Nanobody mutations at a ribonuclease H surface

A tryptophan is the only helical residue in this site on ribonuclease H from Eubacterium. The rest of the site lies in strands and loops.

Target sequence: MMEVSLYIDVSGKRIKPGKASFCYVLEYISPAGNTYTKSEIGCMEASGNRLVLSAVIRALRHLKPGCCVTIYTDLHYLESALMLGWLQEWKTDGWTRSDGKEIKNRDLWEQIEQQTKIHNLQVKYTCKSPYTAWMQNEMKNADLEIGQYKELKGQ

Starting nanobody: QLQLVESGGGLVQAGGSLRLSCTASGSTYLMGWFRQGPGKEREFVASISWSRLPIVYADSVKGRFTISRDNAKNTLYLQMNSLKSEDTAVYYCAAKDPGRPPSNWWHWGKGTRVTVSS

In silico complex, binder last:
């Protein structure tokens, strides 16, 4: 079983959609101690929440099945959904909020729920990670249009 | 500059146990243990994130060694059980530098010697 770290950052955390980017770093340290990473930026018209969810889904789809993934993010909403059982409650309640409205970003949450059947997902809340400064700089310097993605080269 | 100081090494009989410690001069992200046996290259032993997950072990020590850390004390531990003569080595504490992925093991202690006798 592979132990993988997923670091996520976004260029903006607006409630309403706007042009912004996400960046992720997938990191695997092998039993031989070698570090392997995959990194990417995506530019979207999205809210901050939607950016983070999109980054998670895109990153997880690069992984072989059966990984144990620790997701580092400053989005409490993701942490609560995955660690406090909200995702399962939403599914049981037909993806409906307590006020009767459909949960926001249901399309992405359904995809994340499918990923929980493939991988063991954990979330750790953090405002800083070893790659935070690098990710912010790469997003700042990327010249992407909405809908474009850029794979980032490491060392 | 970050400094790492190992302690706890010594002579122990095969099958025995030993606990290594490493105190860092400041906060760190990823810490780990490496070792270098007689006539061998330095090899990875285990690593642990600042959030205590993920934990990674080399196959040769899995199930026998336990890595842990105390972030309030900036201290890394390695509990070594069921020791074998093959575990004889100088054990080095290491920390990764934050930055551009993939990050590298840039910070190294001077090591602590572990000798396992038959």

Numbering runs sequentially along each chain, not by an antibody scheme. All structures and outcomes are computed rather than measured, with each effect judged by comparing predicted interfaces. Each candidate is made from the template, the best design so far.

Q: The first candidate has threonine in place of Leu53, in the binder's CDR2 loop, and leucine in place of Asn104, in CDR3. Leu53's backbone hydrogen-bonds to target Tyr72, and Asn104 to target Gln155. For predicted binding, is this an upgrade or a downgrade?

A: A large downgrade. No reliable pose emerges. Leucine cannot repeat asparagine's side-chain hydrogen bonding, but either mutation could be responsible.

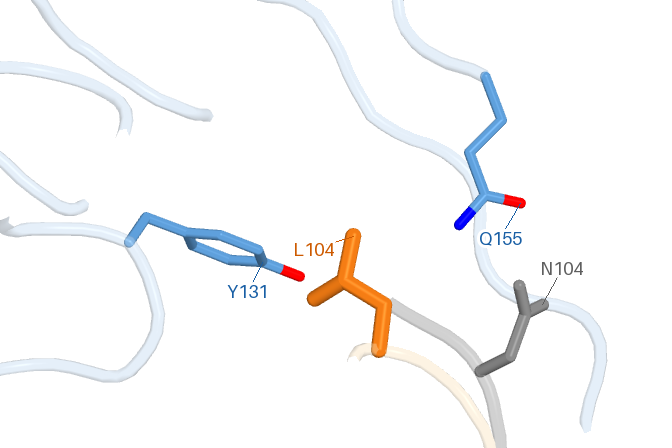
Leucine (orange) in place of Asn104 (gray), overlaid on the template's pose beside target Tyr131 and Gln155 (blue). Each close-up shows one of several predicted models, with close polar atoms joined by dashes; the text follows the consensus of the predictions, so the two can differ.

Q: Binder Tyr29, in CDR1, rests against target Ser129 and Pro130, while binder Asn104 bonds to target Gln155. How does glycine in place of both stack up against the template?

A: Far behind it in predicted binding. Its placement is uncertain. Removing both side chains may cost contacts and loosen both loops.

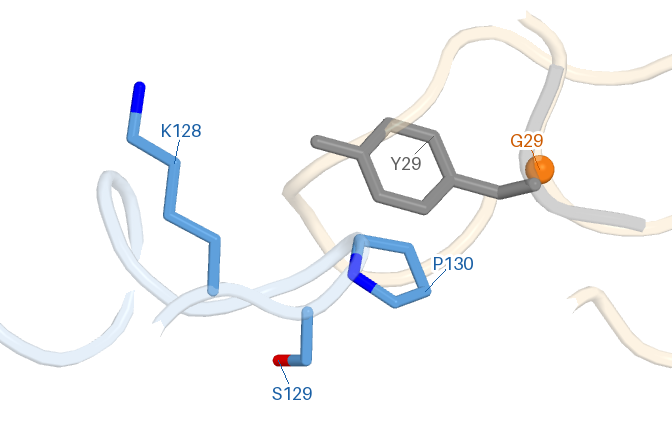
Glycine in place of Tyr29, overlaid on the template's pose near target Lys128, Ser129 and Pro130.

Q: Binder Pro102, in CDR3, lies against target Thr35 and Gln155, bonding to the latter through its backbone. With glycine in place of Pro102, is the candidate predicted to bind less or more avidly?

A: More avidly, and it becomes the template. Gly102 only grazes the target, but binder Tyr29 gains hydrogen bonds to target Glu27 and Tyr131, and binder Trp50 gains one to target Tyr7. Binder Gly99 and Ser103 lose bonds to target Pro130 and Tyr131, respectively. A more flexible CDR3 may let the other loops settle better.

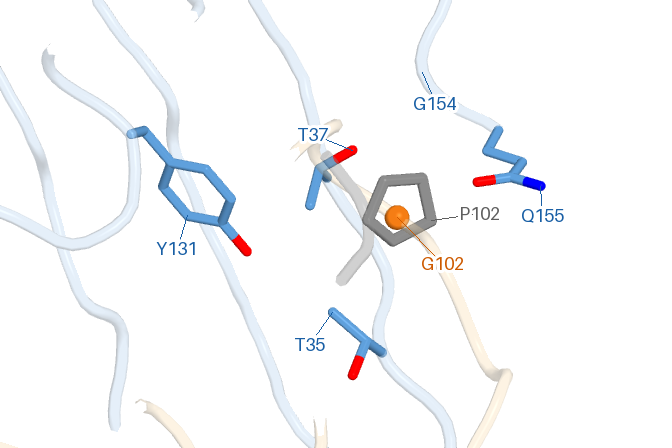
Glycine in place of Pro102, near target Thr35, Thr37, Tyr131 and Gln155.

Q: Next come isoleucine in place of Gly99, which skims target Pro130, Tyr131 and Trp134, and threonine in place of Asn104, now bonded to the backbone of target Thr35. Is this CDR3 pair an upgrade or a downgrade?

A: A predicted downgrade. Ile99 only brushes target Trp134, Thr104 holds no lasting contact, and binder Trp50 loses its bond to target Tyr7. Two beta-branched residues may constrain the loop, though their effects cannot be separated.

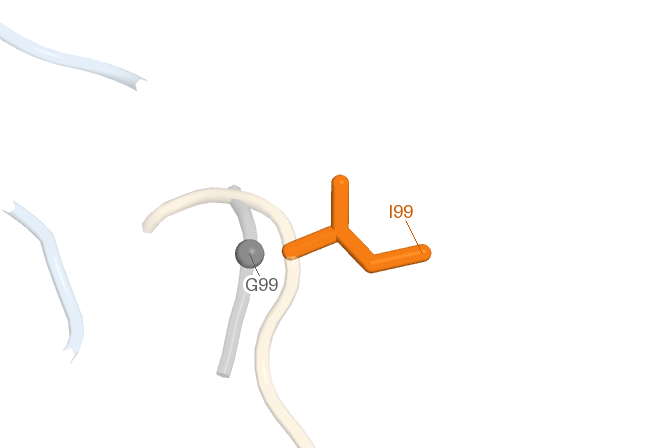
Isoleucine in place of Gly99, with no target residue close enough to show.

Q: Binder Trp50, in CDR2, hydrogen-bonds to target Tyr7 and packs against it and target Tyr72, Thr126, Ser129 and Pro130. Binder Asn104 bonds to target Thr35's backbone. How does histidine in place of Trp50, with tyrosine in place of Asn104, compare with the template?

A: Far behind it, by prediction, with no dependable pose. Histidine probably cannot cover the same broad surface, although the bulky tyrosine may also contribute.

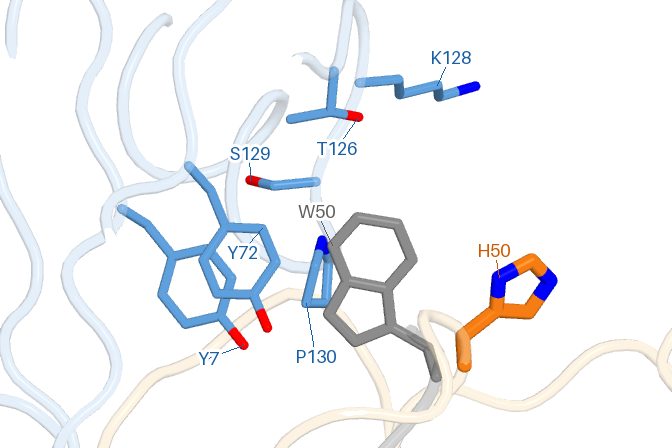
Histidine in place of Trp50, near target Tyr7, Tyr72, Ser129 and Pro130.

Q: Binder Tyr29 now bonds to target Glu27 and Tyr131 and leans on target Pro130. With glycine in place of Tyr29 as the sole mutation, is modelled binding less or more avid?

A: Far less avid. The candidate finds no convincing pose. This isolates the tyrosine, whose ring and hydroxyl likely anchor CDR1 between a target strand and loop.

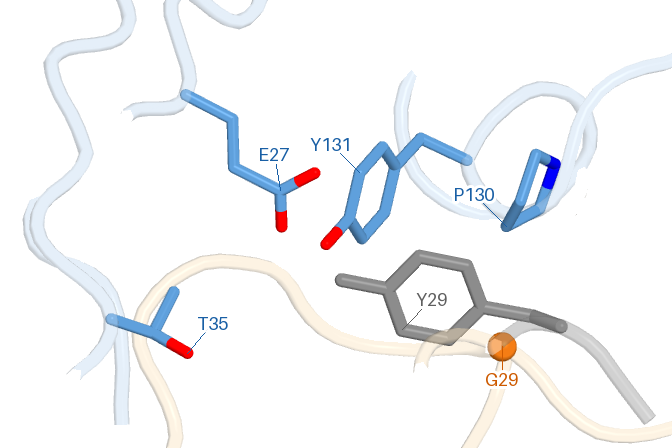
Glycine in place of Tyr29, near target Glu27, Pro130 and Tyr131.

Q: Binder Leu53 bonds to target Tyr72 through its backbone. Is tyrosine in place of Leu53 a predicted upgrade or downgrade?

A: Neither; a sideways move, and the template stays. The new ring scarcely meets target Tyr72 and Lys124, so its extra surface seems to go unused.

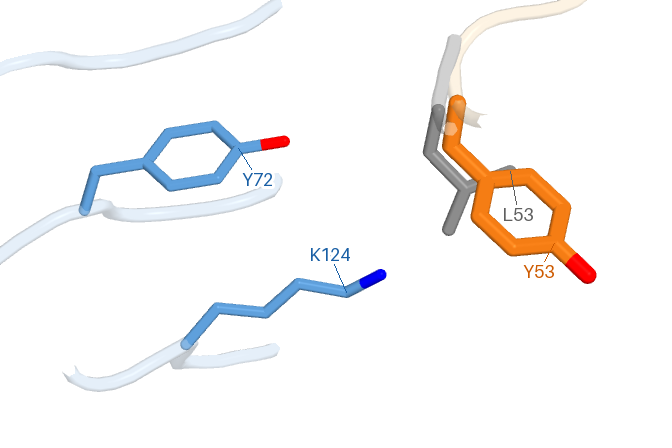
Tyrosine in place of Leu53, beside target Tyr72 and Lys124.

Q: This candidate has phenylalanine in place of Tyr29, the partner of target Glu27, Pro130 and Tyr131, and valine in place of Gly102, which grazes target Thr35, Thr37, Tyr131 and Gln155. How does it stack up?

A: Far behind the template in predicted binding, with its pose unresolved. Phenylalanine lacks the hydrogen-bonding hydroxyl and valine restricts the backbone; either could explain the loss.

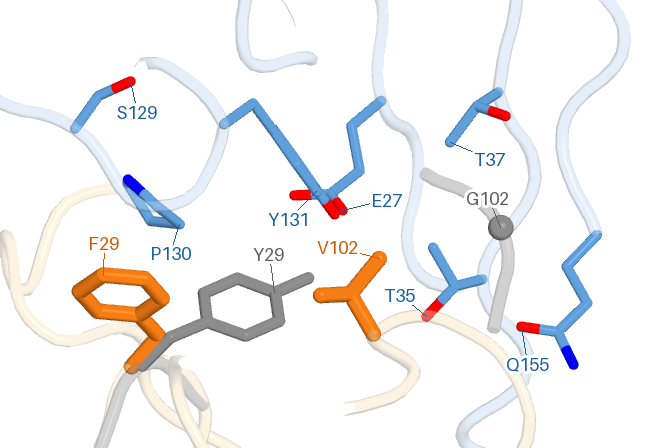
Phenylalanine in place of Tyr29 and valine in place of Gly102, overlaid on the template's pose near target Glu27, Thr35, Tyr131 and Gln155.

Q: With methionine in place of Tyr29, a flexible chain faces the ring's target partners, Glu27, Pro130 and Tyr131. Is the candidate expected to bind less or more avidly?

A: Less avidly. Met29 packs against target Tyr7, Pro130 and Tyr131 without the hydrogen bonds, and binder Phe44 leaves target Pro31, Ala32 and Gly33. Hydrophobic bulk apparently replaces only part of what tyrosine supplies.

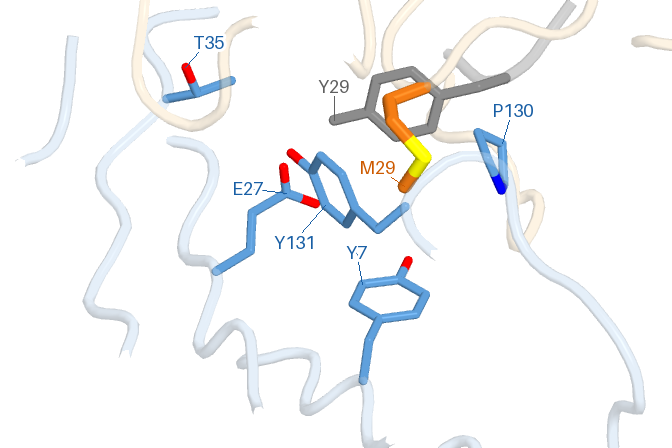
Methionine in place of Tyr29, near target Tyr7, Glu27, Pro130 and Tyr131.

Q: Binder Pro54, in CDR2, lightly touches target Glu3, Ser5 and Ile29. Is glutamate in place of Pro54 an upgrade or a downgrade?

A: A large predicted downgrade, leaving no trustworthy pose. The loop may need proline's rigidity, and target Glu3 may repel the added negative charge.

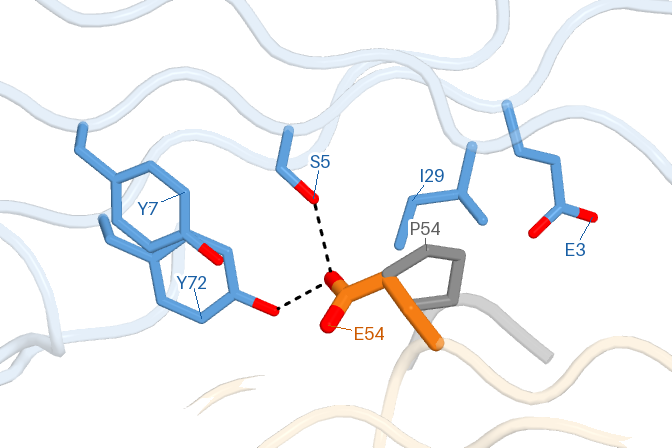
Glutamate in place of Pro54, near target Glu3, Ser5 and Ile29.

Q: Binder Ser51, in CDR2, touches and hydrogen-bonds to target Tyr72, while binder Trp106, in CDR3, brushes target Gly33. How does tyrosine in place of Ser51, with phenylalanine in place of Trp106, fare against the template?

A: Ahead of it in predicted binding, and both mutations carry forward. Tyr51 packs against target Tyr72 and Pro130 and bonds to target Lys128's backbone, while Phe106 makes no lasting contact. Binder Tyr29 drops its bond to target Tyr131 and takes over binder Trp50's bond to target Tyr7. The new tyrosine plausibly helps by bridging strand and loop, but neither mutation is tested alone.

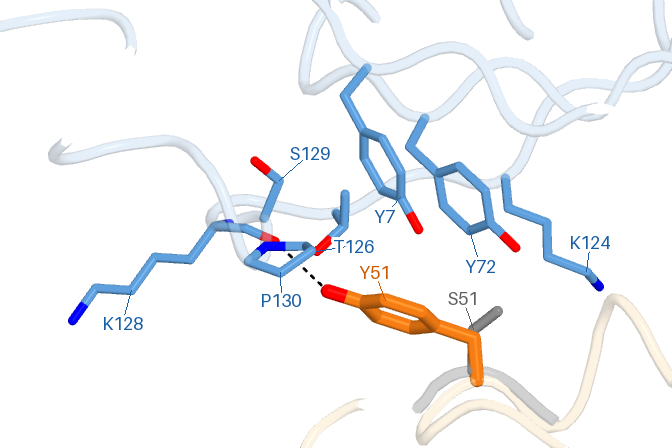
Tyrosine in place of Ser51, near target Tyr72, Lys128 and Pro130.

Q: Binder Pro54 now skims target Glu3, Ser5 and Tyr72. With threonine in place of Pro54, is predicted binding less or more avid?

A: Less avid. Thr54 gains a hydrogen bond to target Ser5, but binder Tyr51 shifts from target Pro130 toward Lys124 and Thr126, and bonds to target Glu27 and Tyr72 disappear. Both substitutions here suggest that proline holds CDR2 in a useful shape.

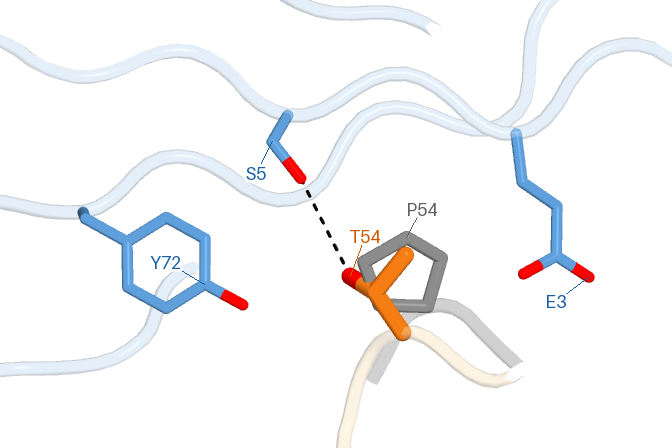
Threonine in place of Pro54, near target Glu3, Ser5 and Tyr72.

Q: Binder Gly99 still grazes target Pro130, Tyr131 and Trp134. Is leucine in place of Gly99 an upgrade or a downgrade?

A: Neither; a predicted sideways move that is not kept. Leu99 only brushes target Trp134. Bulk seems tolerated here, so the earlier loss with isoleucine may reflect its branching or the accompanying binder Thr104.

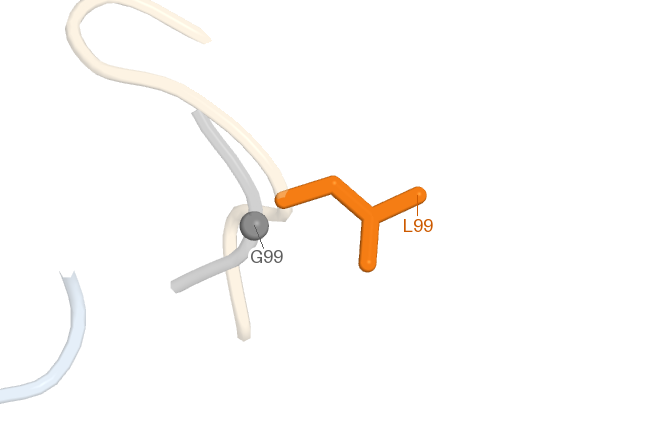
Leucine in place of Gly99, with no target residue near enough to draw.

Q: Binder Trp105 hydrogen-bonds to the backbone of target Gly33, while binder Phe106 has no steady partner. How does lysine in place of Trp105, with tryptophan in place of Phe106, stack up?

A: Roughly level in predicted binding, so the template stays. Lys105 holds no contact, and Trp106 grazes target Gly33. Unless the mutations offset each other, both positions matter little, which points to binder Tyr51 for the earlier gain.

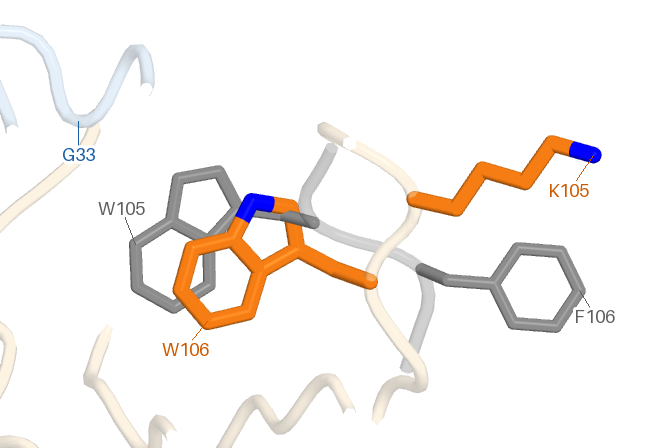
Lysine in place of Trp105 and tryptophan in place of Phe106, near target Gly33.

Q: Binder Val56, just past CDR2, sits against target Ile29. With leucine in place of Val56, is the candidate predicted to bind less or more avidly?

A: Far less avidly. Leu56 still meets target Ile29, but binder Tyr29 loses its hydrogen bonds to target Tyr7 and Glu27. The longer side chain may act as a wedge, shifting the binder enough to disturb CDR1.

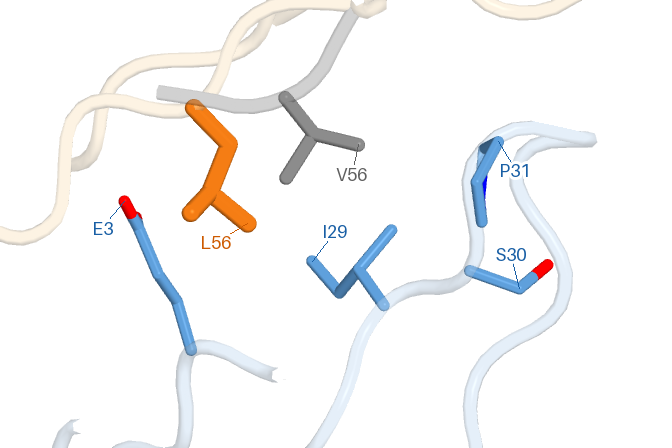
Leucine in place of Val56, near target Ile29, Ser30 and Pro31.

Q: Binder Arg52, in CDR2, makes no consistent contact with the target. Is glycine in place of Arg52 an upgrade or a downgrade?

A: A predicted upgrade, and it becomes the template. Gly52 has no steady partner either, and binder Pro98 stops packing against target Pro130. The contacts do not explain the gain, though glycine may ease the CDR2 turn.

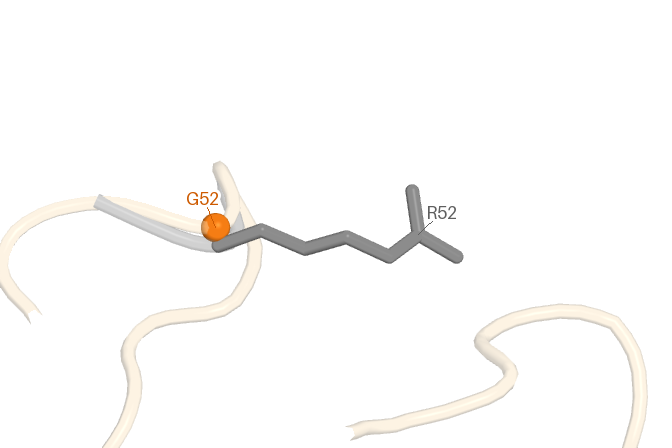
Glycine in place of Arg52, with no target residue close enough to show.

The best design overall has tyrosine in place of Ser51, glycine in place of Arg52 and of Pro102, and phenylalanine in place of Trp106. It is predicted to bind far better than the start, with moderate confidence in its modelled interface.

Final nanobody: QLQLVESGGGLVQAGGSLRLSCTASGSTYLMGWFRQGPGKEREFVASISWYGLPIVYADSVKGRFTISRDNAKNTLYLQMNSLKSEDTAVYYCAAKDPGRPGSNWFHWGKGTRVTVSS

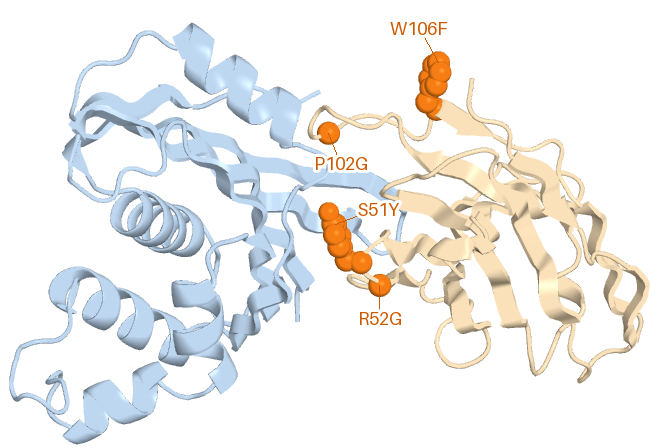
The final complex, with the target pale blue, the binder pale orange and side chains that differ from the start as orange spheres.

Against this target, the predictions favor aromatic side chains that also hydrogen-bond. The clearest case is binder Tyr29, which bonds to target Tyr7 and Glu27 and rests on target Pro130. Binder Tyr51, spanning target Tyr72 and Pro130, and binder Trp50 have support only from paired mutations. Around them, the predictions favor glycine at binder positions 52 and 102, proline at 54 and a compact valine at 56.

Several untested positions also carry the modelled interface: binder Leu30 on target Ile29, binder Phe44 on target Pro31 to Gly33, binder Lys96 bonded to target Thr35, and binder Arg100 and Pro101 against target Trp134.

In the binder, the predictions disfavor giving up tyrosine at 29, lengthening Val56, or trading Pro54 for an acidic or polar residue. Every candidate that alters Asn104 also falls behind, though always with another mutation present. Extra bulk at 53 or 99 brings no predicted gain.